# Substitutions in a minibinder against a ribonuclease P protein

The target was the protein component of ribonuclease P from Tsuneonella, part of the enzyme that trims the 5′ ends of precursor tRNAs. Its site combined a helix bearing hydrophobic and basic side chains with neighboring strands and loops.

Target sequence: MTVQTIRKRADFLAANRGVRVARPGFILLAHPNGGRGKRFGITVTKRVGNAVVRNRMKRRFRELLRDALPSEGLADHDHVLIGRDGGIERDFSALREELGVALARAAKGQGDPPRRRARNR

Starting binder, 75 residues: SEALRFFRRLRDSDLPEVRRMGARLVEEGERLEAEGEESEEADFEMIMEASSFLRGNSPAAFDEFLALYEEYEAQ

Predicted structure:
């Protein structure tokens, strides 16, 4: 079954209602989507780097999600990866392992506590 | 820009956290516009970051923010 992309920007925002799992390279948001299959989206802020860095990260994250989601993705969920500084030039195998751990935690409902992940400067 | 319309709408919310976020986003959006750095991608990155912040601090403010965004997107 083909993994689809999230098409509406409101659905990216709605993913924040879901389970949140932070890793050095990315934050995973996983949120039920009402029976629309496995979907994904990627966002990378300007704080990560310039356009070249951000586009490379998006390309690598797309490959990562297309590799992982067929077998490890949550059925009928939207999966959003938010790029982080720790993901710049991070080894693909490390990112893949971290995504697997994140997906397993999301499947168990074991996301990060929302308020404790807000950092002071 | 169209995103500034959304940011200004947030300032009219009954929820103080949403009003404060709206004010911050208007200020940043006007700065980007004045500096010639405004873009649809930059605006959405601001919106996504704001929504993530609200989700972490105030579920009620996040729900209101998302409802207002859905209203805006439907236009």
């Amino acid at each position: 079954m083909t993994v689809q992309t999230i098409r509406k920007r409101a659905d990216f925002l709605a993913a924040n209602r879901g389970v949140r799992v932070a890793r050095p390279g990315f934050i995973l948001l996983a949120h039920p989507n009402g029976g629309r299959g496995k979907r994904f989206g990627i966002t990378v802020t300007k704080r990560v780097g310039n356009a070249v860095v951000r586009n490379r990260m998006k390309r690598r994250f797309r490959e990562l999600l297309r590799d992982a989601l067929p077998s490890e993705g949550l059925a009928d969920h939207d999966h959003v990866l938010i790029g982080r500084d720790g993901g710049i030039e991070r080894d693909f195998s490390a990112l893949r392992e971290e995504l697997g751990v994140a997906l397993a935690r999301a499947a168990k409902g074991q996301g990060d506590p929302p308020r404790r992940r807000a950092r002071n400067r | 820009s169209e995103a500034l319309r959304f940011f200004r709408r947030l300032r009219d919310s009954d929820l103080p956290e949403v009003r404060r976020m709206g004010a911050r986003l208007v200020e940043e959006g006007e700065r980007l516009e004045a500096e010639g750095e405004e873009s649809e991608e930059a605006d959405f990155e601001m919106i996504m970051e704001a929504s993530s912040f609200l989700r972490g601090n105030s579920p009620a403010a996040f729900d209101e923010f998302l409802a207002l965004y859905e209203e805006y997107e439907a236009q």

Every structure and outcome described here was computed, and none was measured.

The starting binder engaged the target through helices 3 and 4. Its F44, I47, M48, L66 and Y69 gathered around target L13, while its S51 and R55 hydrogen-bonded to target N16 and its D63 formed a salt bridge with target R17. Each trial made substitutions in the incumbent, the best design up to that point.

## Trial 1: E28R and M48F

E28R with M48F increased predicted affinity greatly. In binder helix 3, M48 had lain against target F12, L13 and I82. Phenylalanine kept those partners and also reached the strand residues L29, T43 and V80, suggesting that a broad, rigid ring filled this largely hydrophobic patch better. Binder S52 also gained a hydrogen bond to target N16. Position 28, in helix 2, had no stable target contact before or after, so F48 was the likelier contributor, though it was not tested alone. Both substitutions entered the incumbent.

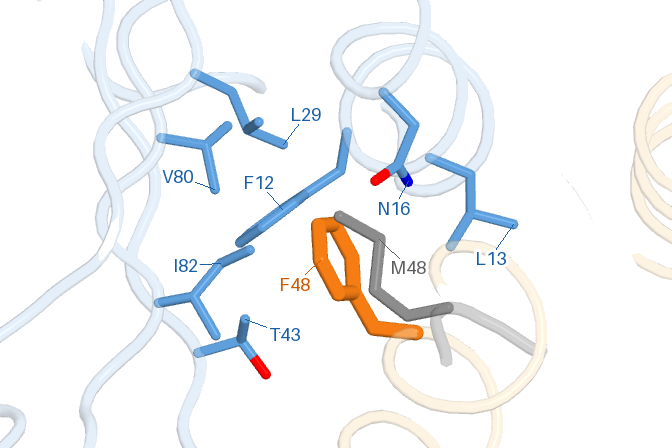
M48F is shown with target F12, L13, N16, L29, T43, V80 and I82, with the old side chain gray, the new one orange and target residues blue. Each close-up shows one of several predicted models, with close polar atoms joined by dashes; the text goes by what most predictions agree on, which may be fewer bonds.

## Trial 2: N57H and E73Y

N57H and E73Y came out behind in the prediction and were dropped. Binder N57 had only grazed target R119, and histidine found no lasting partner. In helix 4, E73 had hydrogen-bonded to the backbone of target R9 and A10, which tyrosine did not. A carboxylate suits the exposed amides at the start of a helix, so losing it may have been the cost.

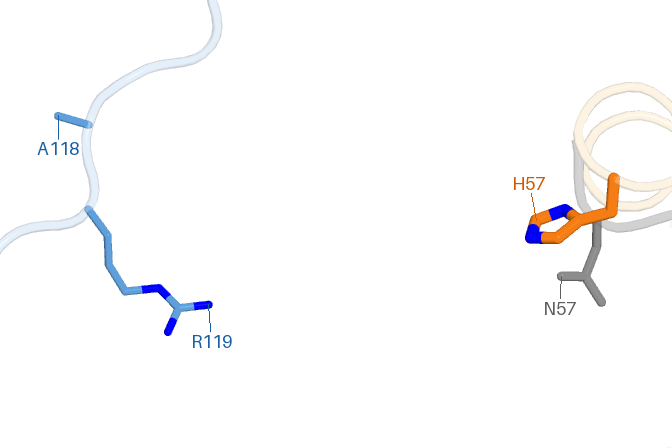
N57H is shown with target A118 and R119.

## Trial 3: F48Y and L66V

F48Y with L66V was computed to be highly unfavorable, and neither was kept. Tyrosine touched target N16 but lost L29, T43 and V80, perhaps because its hydroxyl was hard to bury there. In helix 4, L66 had rested on target A10, L13 and A14, whereas the shorter valine only brushed L13 and R17. The salt bridge from binder E45 to target K58 also disappeared.

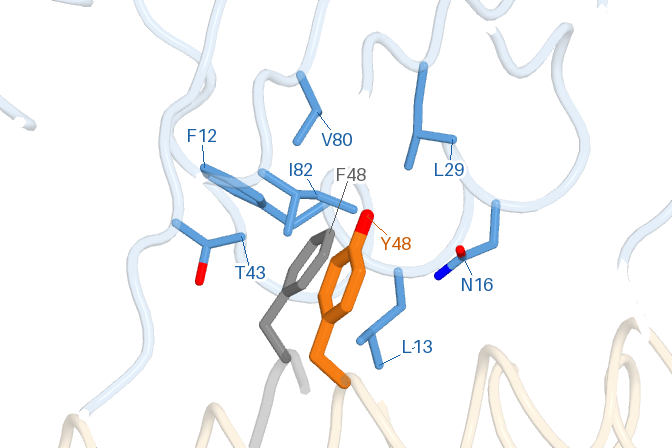
F48Y is shown with target F12, L13, N16, L29, T43, V80 and I82.

## Trial 4: I47L and F62H

I47L and F62H outperformed the incumbent in silico, and both were carried forward. Leucine in helix 3 lay against target L13, as isoleucine had. Histidine in helix 4 kept phenylalanine's contact with target N16 but not with R17.

Nearby, binder E40 gained a backbone hydrogen bond to target R9, and E41 took over from E45 as the partner of target R54. Binder E45 also left target K58 and settled against T45. Helix 3 may have seated better, but the contacts did not reveal which substitution helped.

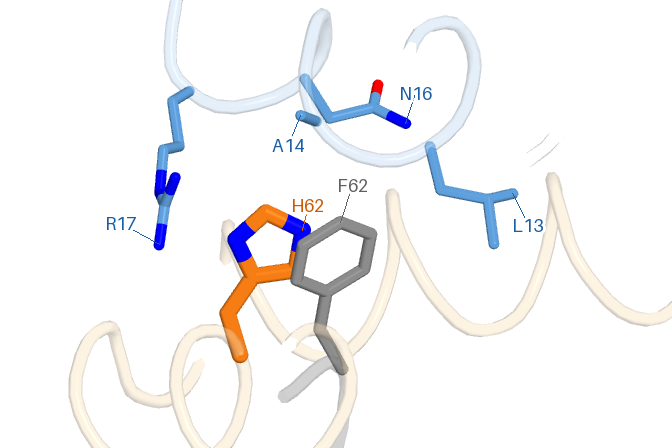
F62H is shown with target L13, A14, N16 and R17.

## Trial 5: F44L and R55N

With F44L and R55N, predicted affinity fell steeply, so the incumbent stayed. Leucine still met target R9 and F12, but offered no aromatic face to the arginine or the ring. At the end of helix 3, R55 had stretched across target N16 and R17, while asparagine hydrogen-bonded to the N16 backbone instead. Both smaller side chains plausibly covered less of the target.

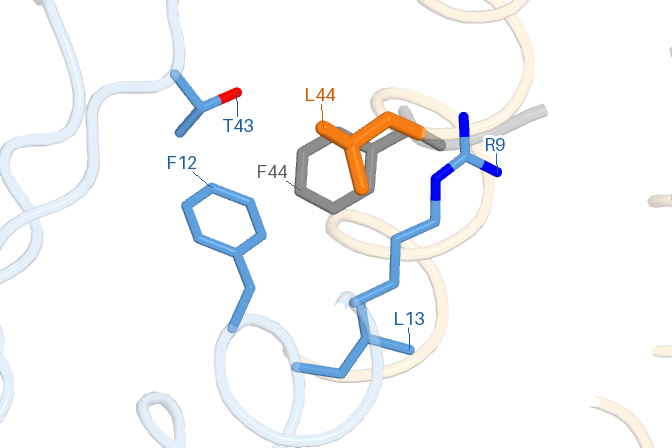
F44L is shown with target R9, F12, L13 and T43.

## Trial 6: F48M and D63Q

F48M and D63Q made binding much less likely, by the model, and were discarded. In this incumbent, F48 contacted target F12, L13, T43 and I82, and methionine retained only F12 and L13. In helix 4, neutral glutamine reduced D63's salt bridge with target R17 to a glancing touch. Either loss could have mattered.

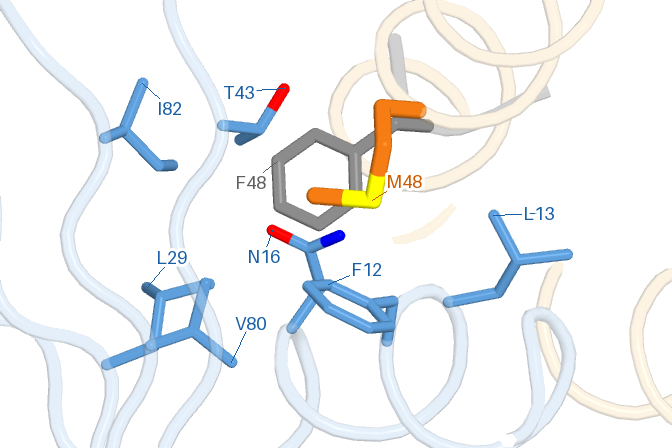
F48M is shown with target F12, L13, N16, L29, T43, V80 and I82.

## Trial 7: F48H and Y69F

F48H with Y69F underperformed badly in silico and was not retained. The model could not place this variant reliably, so its contacts were unknown. Histidine put a smaller, polar ring where F48 had met hydrophobic surface, a plausible liability. Y69F removed the hydroxyl from a helix 4 ring that had covered target R9, A10 and L13, and its share of the effect was unresolved.

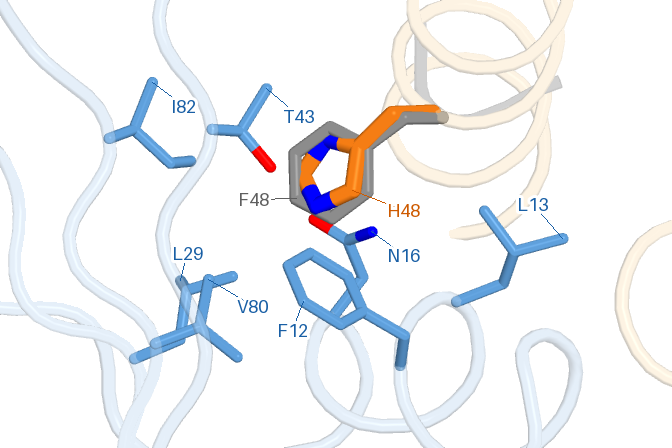
F48H is shown with target F12, L13, N16, L29, T43, V80 and I82.

## Trial 8: E40K and L66F

E40K and L66F finished far behind in the prediction, leaving the incumbent unchanged. Phenylalanine touched the same target residues as L66, namely L13, A14 and R17. Lysine lost position 40's backbone hydrogen bond to target R9, while binder E41 parted from target R54 and E45 from T45 and K46. Positive charge near this basic surface may have unsettled the start of helix 3, despite new bonds to target N16 farther along.

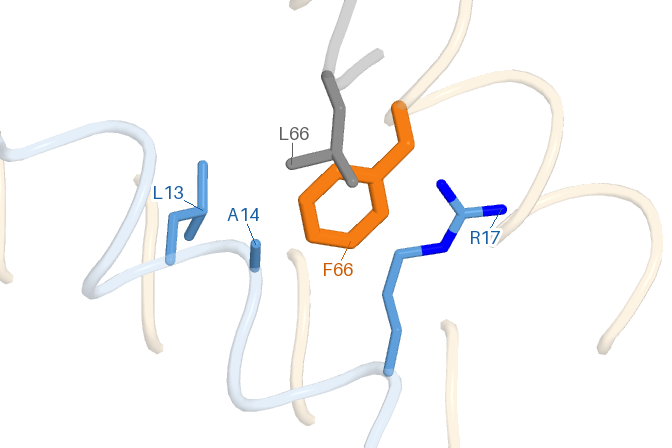
L66F is shown with target L13, A14 and R17.

## Trial 9: A42F and L47N

The model found binding far less likely with A42F and L47N, and both were set aside. No dependable pose emerged. Binder A42 had only skimmed target K46, and L47 had sat against target L13. Asparagine would be a poor partner for that leucine, though the added bulk at 42 could also have interfered.

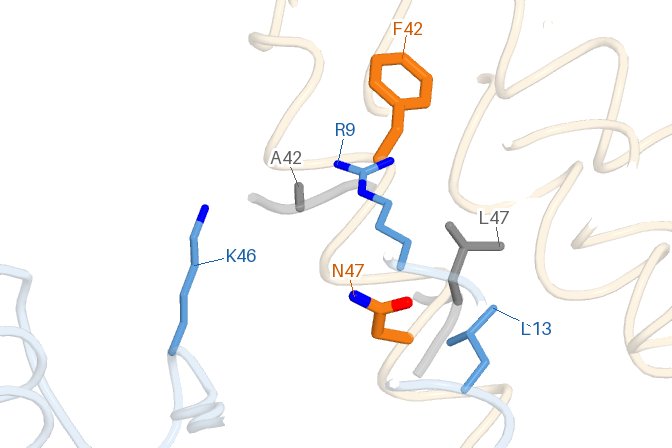
L47N and A42F are shown with target R9, L13 and K46, with the variant laid onto the earlier design's pose.

## Trial 10: E45W and Y69W

E45W with Y69W sharply decreased predicted affinity, and the incumbent stood. Binder E45 had contacted target T45 and hydrogen-bonded to the K46 backbone. Tryptophan lay on T43 and T45 but gave up that bond and the negative charge. W69 covered target R9, A10 and L13, just as tyrosine had. The larger rings apparently did not make up for the lost polar interaction.

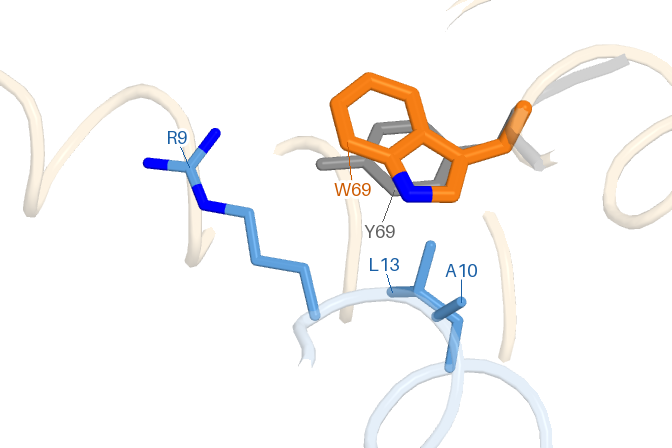
Y69W is shown with target R9, A10 and L13.

## Trial 11: L66I and E73K

L66I and E73K were computed to be strongly unfavorable and went no further. Isoleucine held on to target L13 but lost A14 and R17. As with valine, branching close to the backbone seemed to limit its reach along the target helix. Binder E73 had been only loosely near target K8, R9 and A10 in this incumbent. Lysine made no stable contact and may have been repelled by the basic residues there.

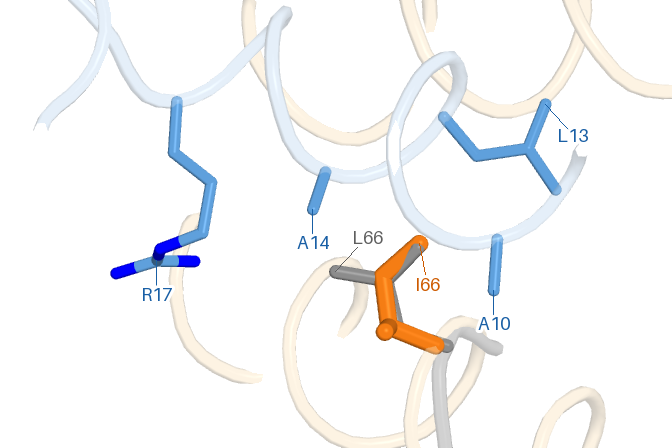
L66I is shown with target A10, L13, A14 and R17.

## Trial 12: F48M and E73R

F48M with E73R trailed by a wide margin in the prediction and was rejected. Methionine again missed target T43 and I82, and arginine found no regular partner. Binder S51 lost its hold on target L13, and E45 its bond to the K46 backbone, although R55 gained bonds to the backbone of target N16 and G18. Seeing the same packing loss alongside a different substitution strengthened the case for phenylalanine at 48.

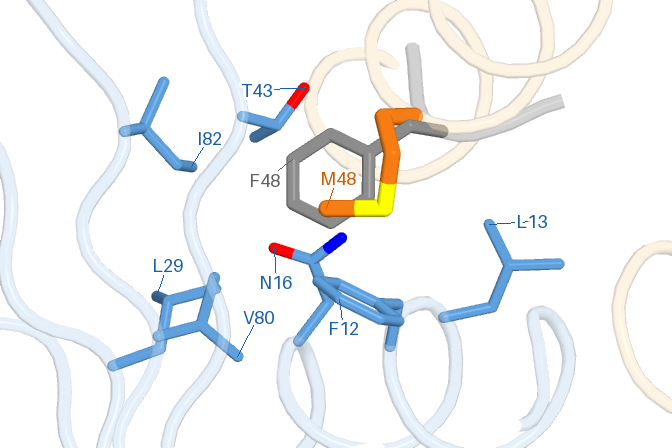
F48M is shown with target F12, L13, N16, L29, T43, V80 and I82.

## Trial 13: F48S and E73I

F48S and E73I severely underperformed in silico, and neither was adopted. The predicted placement was too uncertain to read contacts from. Small, polar serine would presumably leave the patch around target F12 and I82 unfilled, while isoleucine removed an acidic group near target K8 and R9.

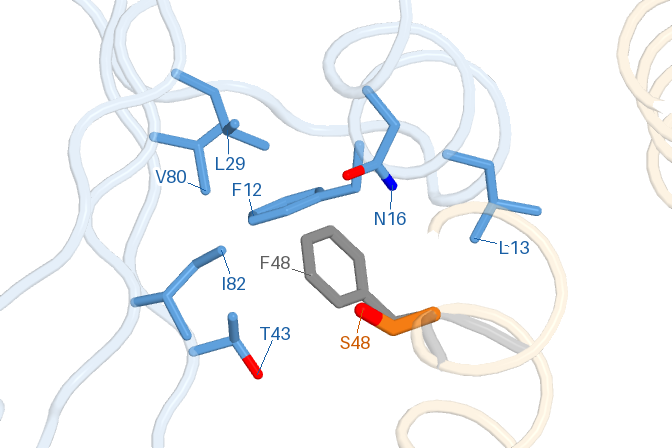
F48S is shown with target F12, L13, N16, L29, T43, V80 and I82, with the variant laid onto the earlier design's pose.

## Trial 14: D43A and D63N

Predicted affinity decreased with D43A and D63N, so the incumbent remained. Alanine lost D43's faint contact with target R9. Asparagine, nearly the shape of aspartate, still hydrogen-bonded to target R17 but could not form a salt bridge. Both substitutions removed negative charge beside an arginine, suggesting that charge mattered as well as shape.

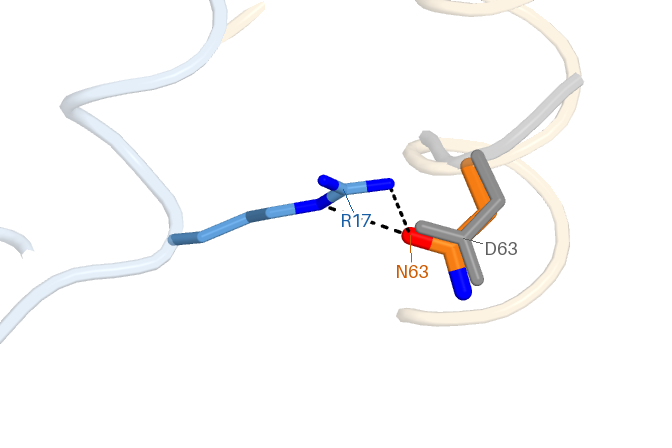
D63N is shown with target R17.

## Trial 15: L47I and E70W

L47I with E70W was much less likely to bind, by the model, and was passed over. Position 47 stayed on target L13, and position 70, in helix 4, stayed on target A10, so the direct contacts explained little. However, the links from binder E40 to target R9 and from E41 to R54 vanished. Both had arrived with I47L and F62H, hinting that leucine helped position helix 3, though tryptophan's effect could not be separated.

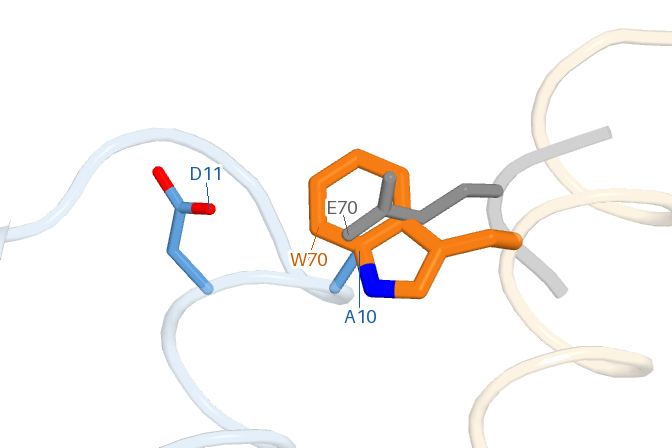
E70W is shown with target A10 and D11.

## Trial 16: E41Q and F44Y

E41Q and F44Y were computed to be very unfavorable and were left out. The variant had no trustworthy pose. Glutamine removed the charge behind binder E41's salt bridge with target R54, and tyrosine added a hydroxyl to the ring that had rested on target R9 and F12. Lost attraction or a poorly accommodated hydroxyl could have been responsible.

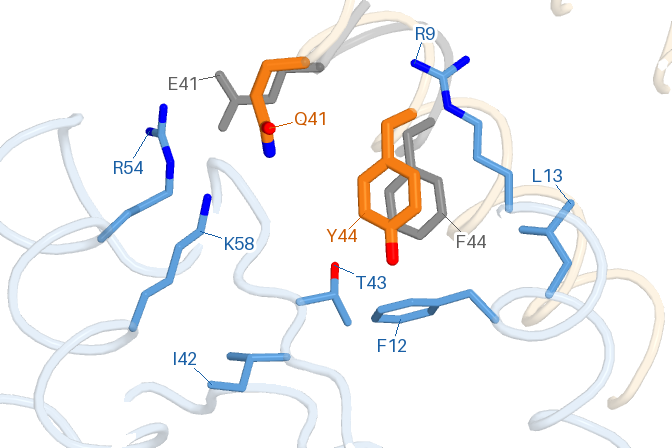
F44Y and E41Q are shown with target R9, F12, L13, I42, T43, R54 and K58.

## Trial 17: F44T and E45Y

F44T with E45Y brought a large decrease in predicted affinity, and the incumbent held. Threonine hydrogen-bonded to target R9 and still touched F12, but that was probably a poor exchange for a broad ring. Tyrosine at 45 kept target T45 and, like tryptophan, lost the bond to the K46 backbone. Binder E40 also released target R9.

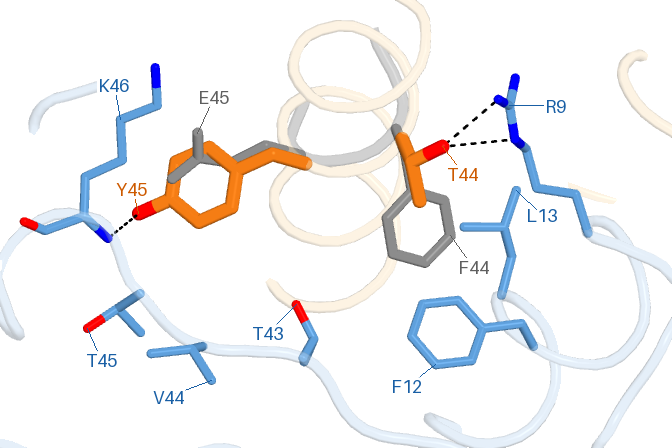
F44T and E45Y are shown with target R9, F12, L13, T43, V44, T45 and K46.

## Trial 18: E40W and S51R

E40W and S51R came out far behind in the prediction and were not taken forward. Binder S51 had nestled against target L13, hydrogen-bonding to its backbone and to N16. Arginine instead reached target R17 and the N16 backbone, and W40 traded a backbone hydrogen bond for packing against target R9, F12 and L13. The binder shifted, losing the links from E41 to target R54 and from E45 to K46. The original arrangement probably could not accommodate the added bulk.

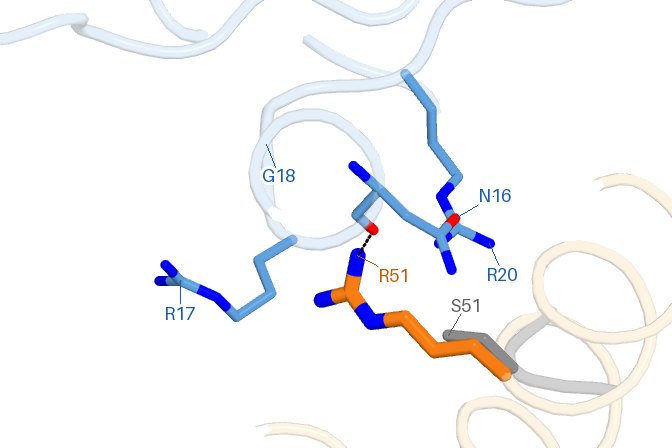
S51R is shown with target N16, R17, G18 and R20, with the old binder laid onto the new pose.

## Trial 19: S39H and E40R

S39H with E40R underperformed in silico and was not kept. In the loop before helix 3, histidine lost serine's slight contact with target K46. R40 preserved the backbone hydrogen bond to target R9, so the contacts changed little. Repulsion from the basic surface, as suspected for lysine at 40, was a possible cause.

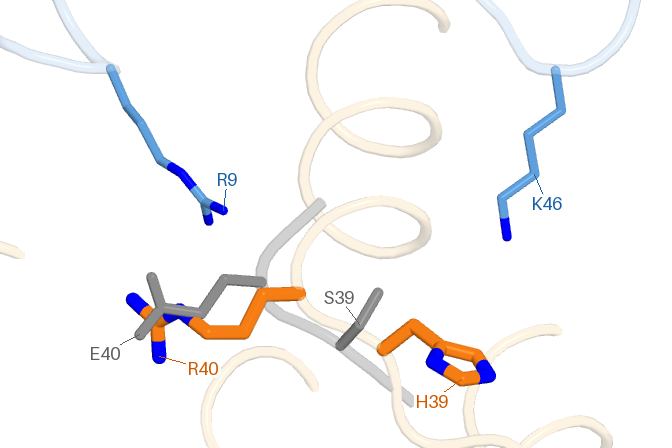
E40R and S39H are shown with target R9 and K46.

## The resulting design

The best design overall came from trial 4 and carried E28R, I47L, M48F and F62H. It was far ahead of the start in the prediction, with a confidently modelled interface.

Final binder sequence: SEALRFFRRLRDSDLPEVRRMGARLVERGERLEAEGEESEEADFEMLFEASSFLRGNSPAAHDEFLALYEEYEAQ

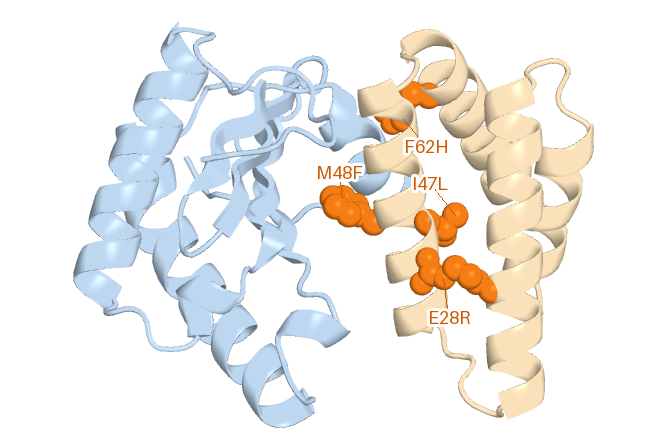
The whole final complex is shown with the target pale blue, the binder pale orange and the side chains that differ from the start as orange spheres.

## What the predictions favor for this target

Because substitutions came in pairs, the preferences at individual positions are inferences. The clearest was for phenylalanine at binder position 48, reaching past target F12 and L13 to T43 and I82. Variants with methionine, tyrosine, histidine or serine there all fared much worse in the model. Around it, the predictions favored F44 against target R9 and F12, leucines at 47 and 66 against L13, and Y69 across R9, A10 and L13. Position 51 seemed to need a small hydrogen-bonding side chain, while the polar R55 and H62 covered target N16.

At the rim, the predictions favored acidic binder residues: E41 for target R54, D63 for R17, and E45 for the K46 backbone, with E40 and E73 near R9. They argued against neutralizing or reversing those charges, putting polar groups into the hydrophobic center, using β-branched residues at 47 or 66, and adding bulky rings at the edges. The favored binder had a closely fitted hydrophobic center bordered by negative charge.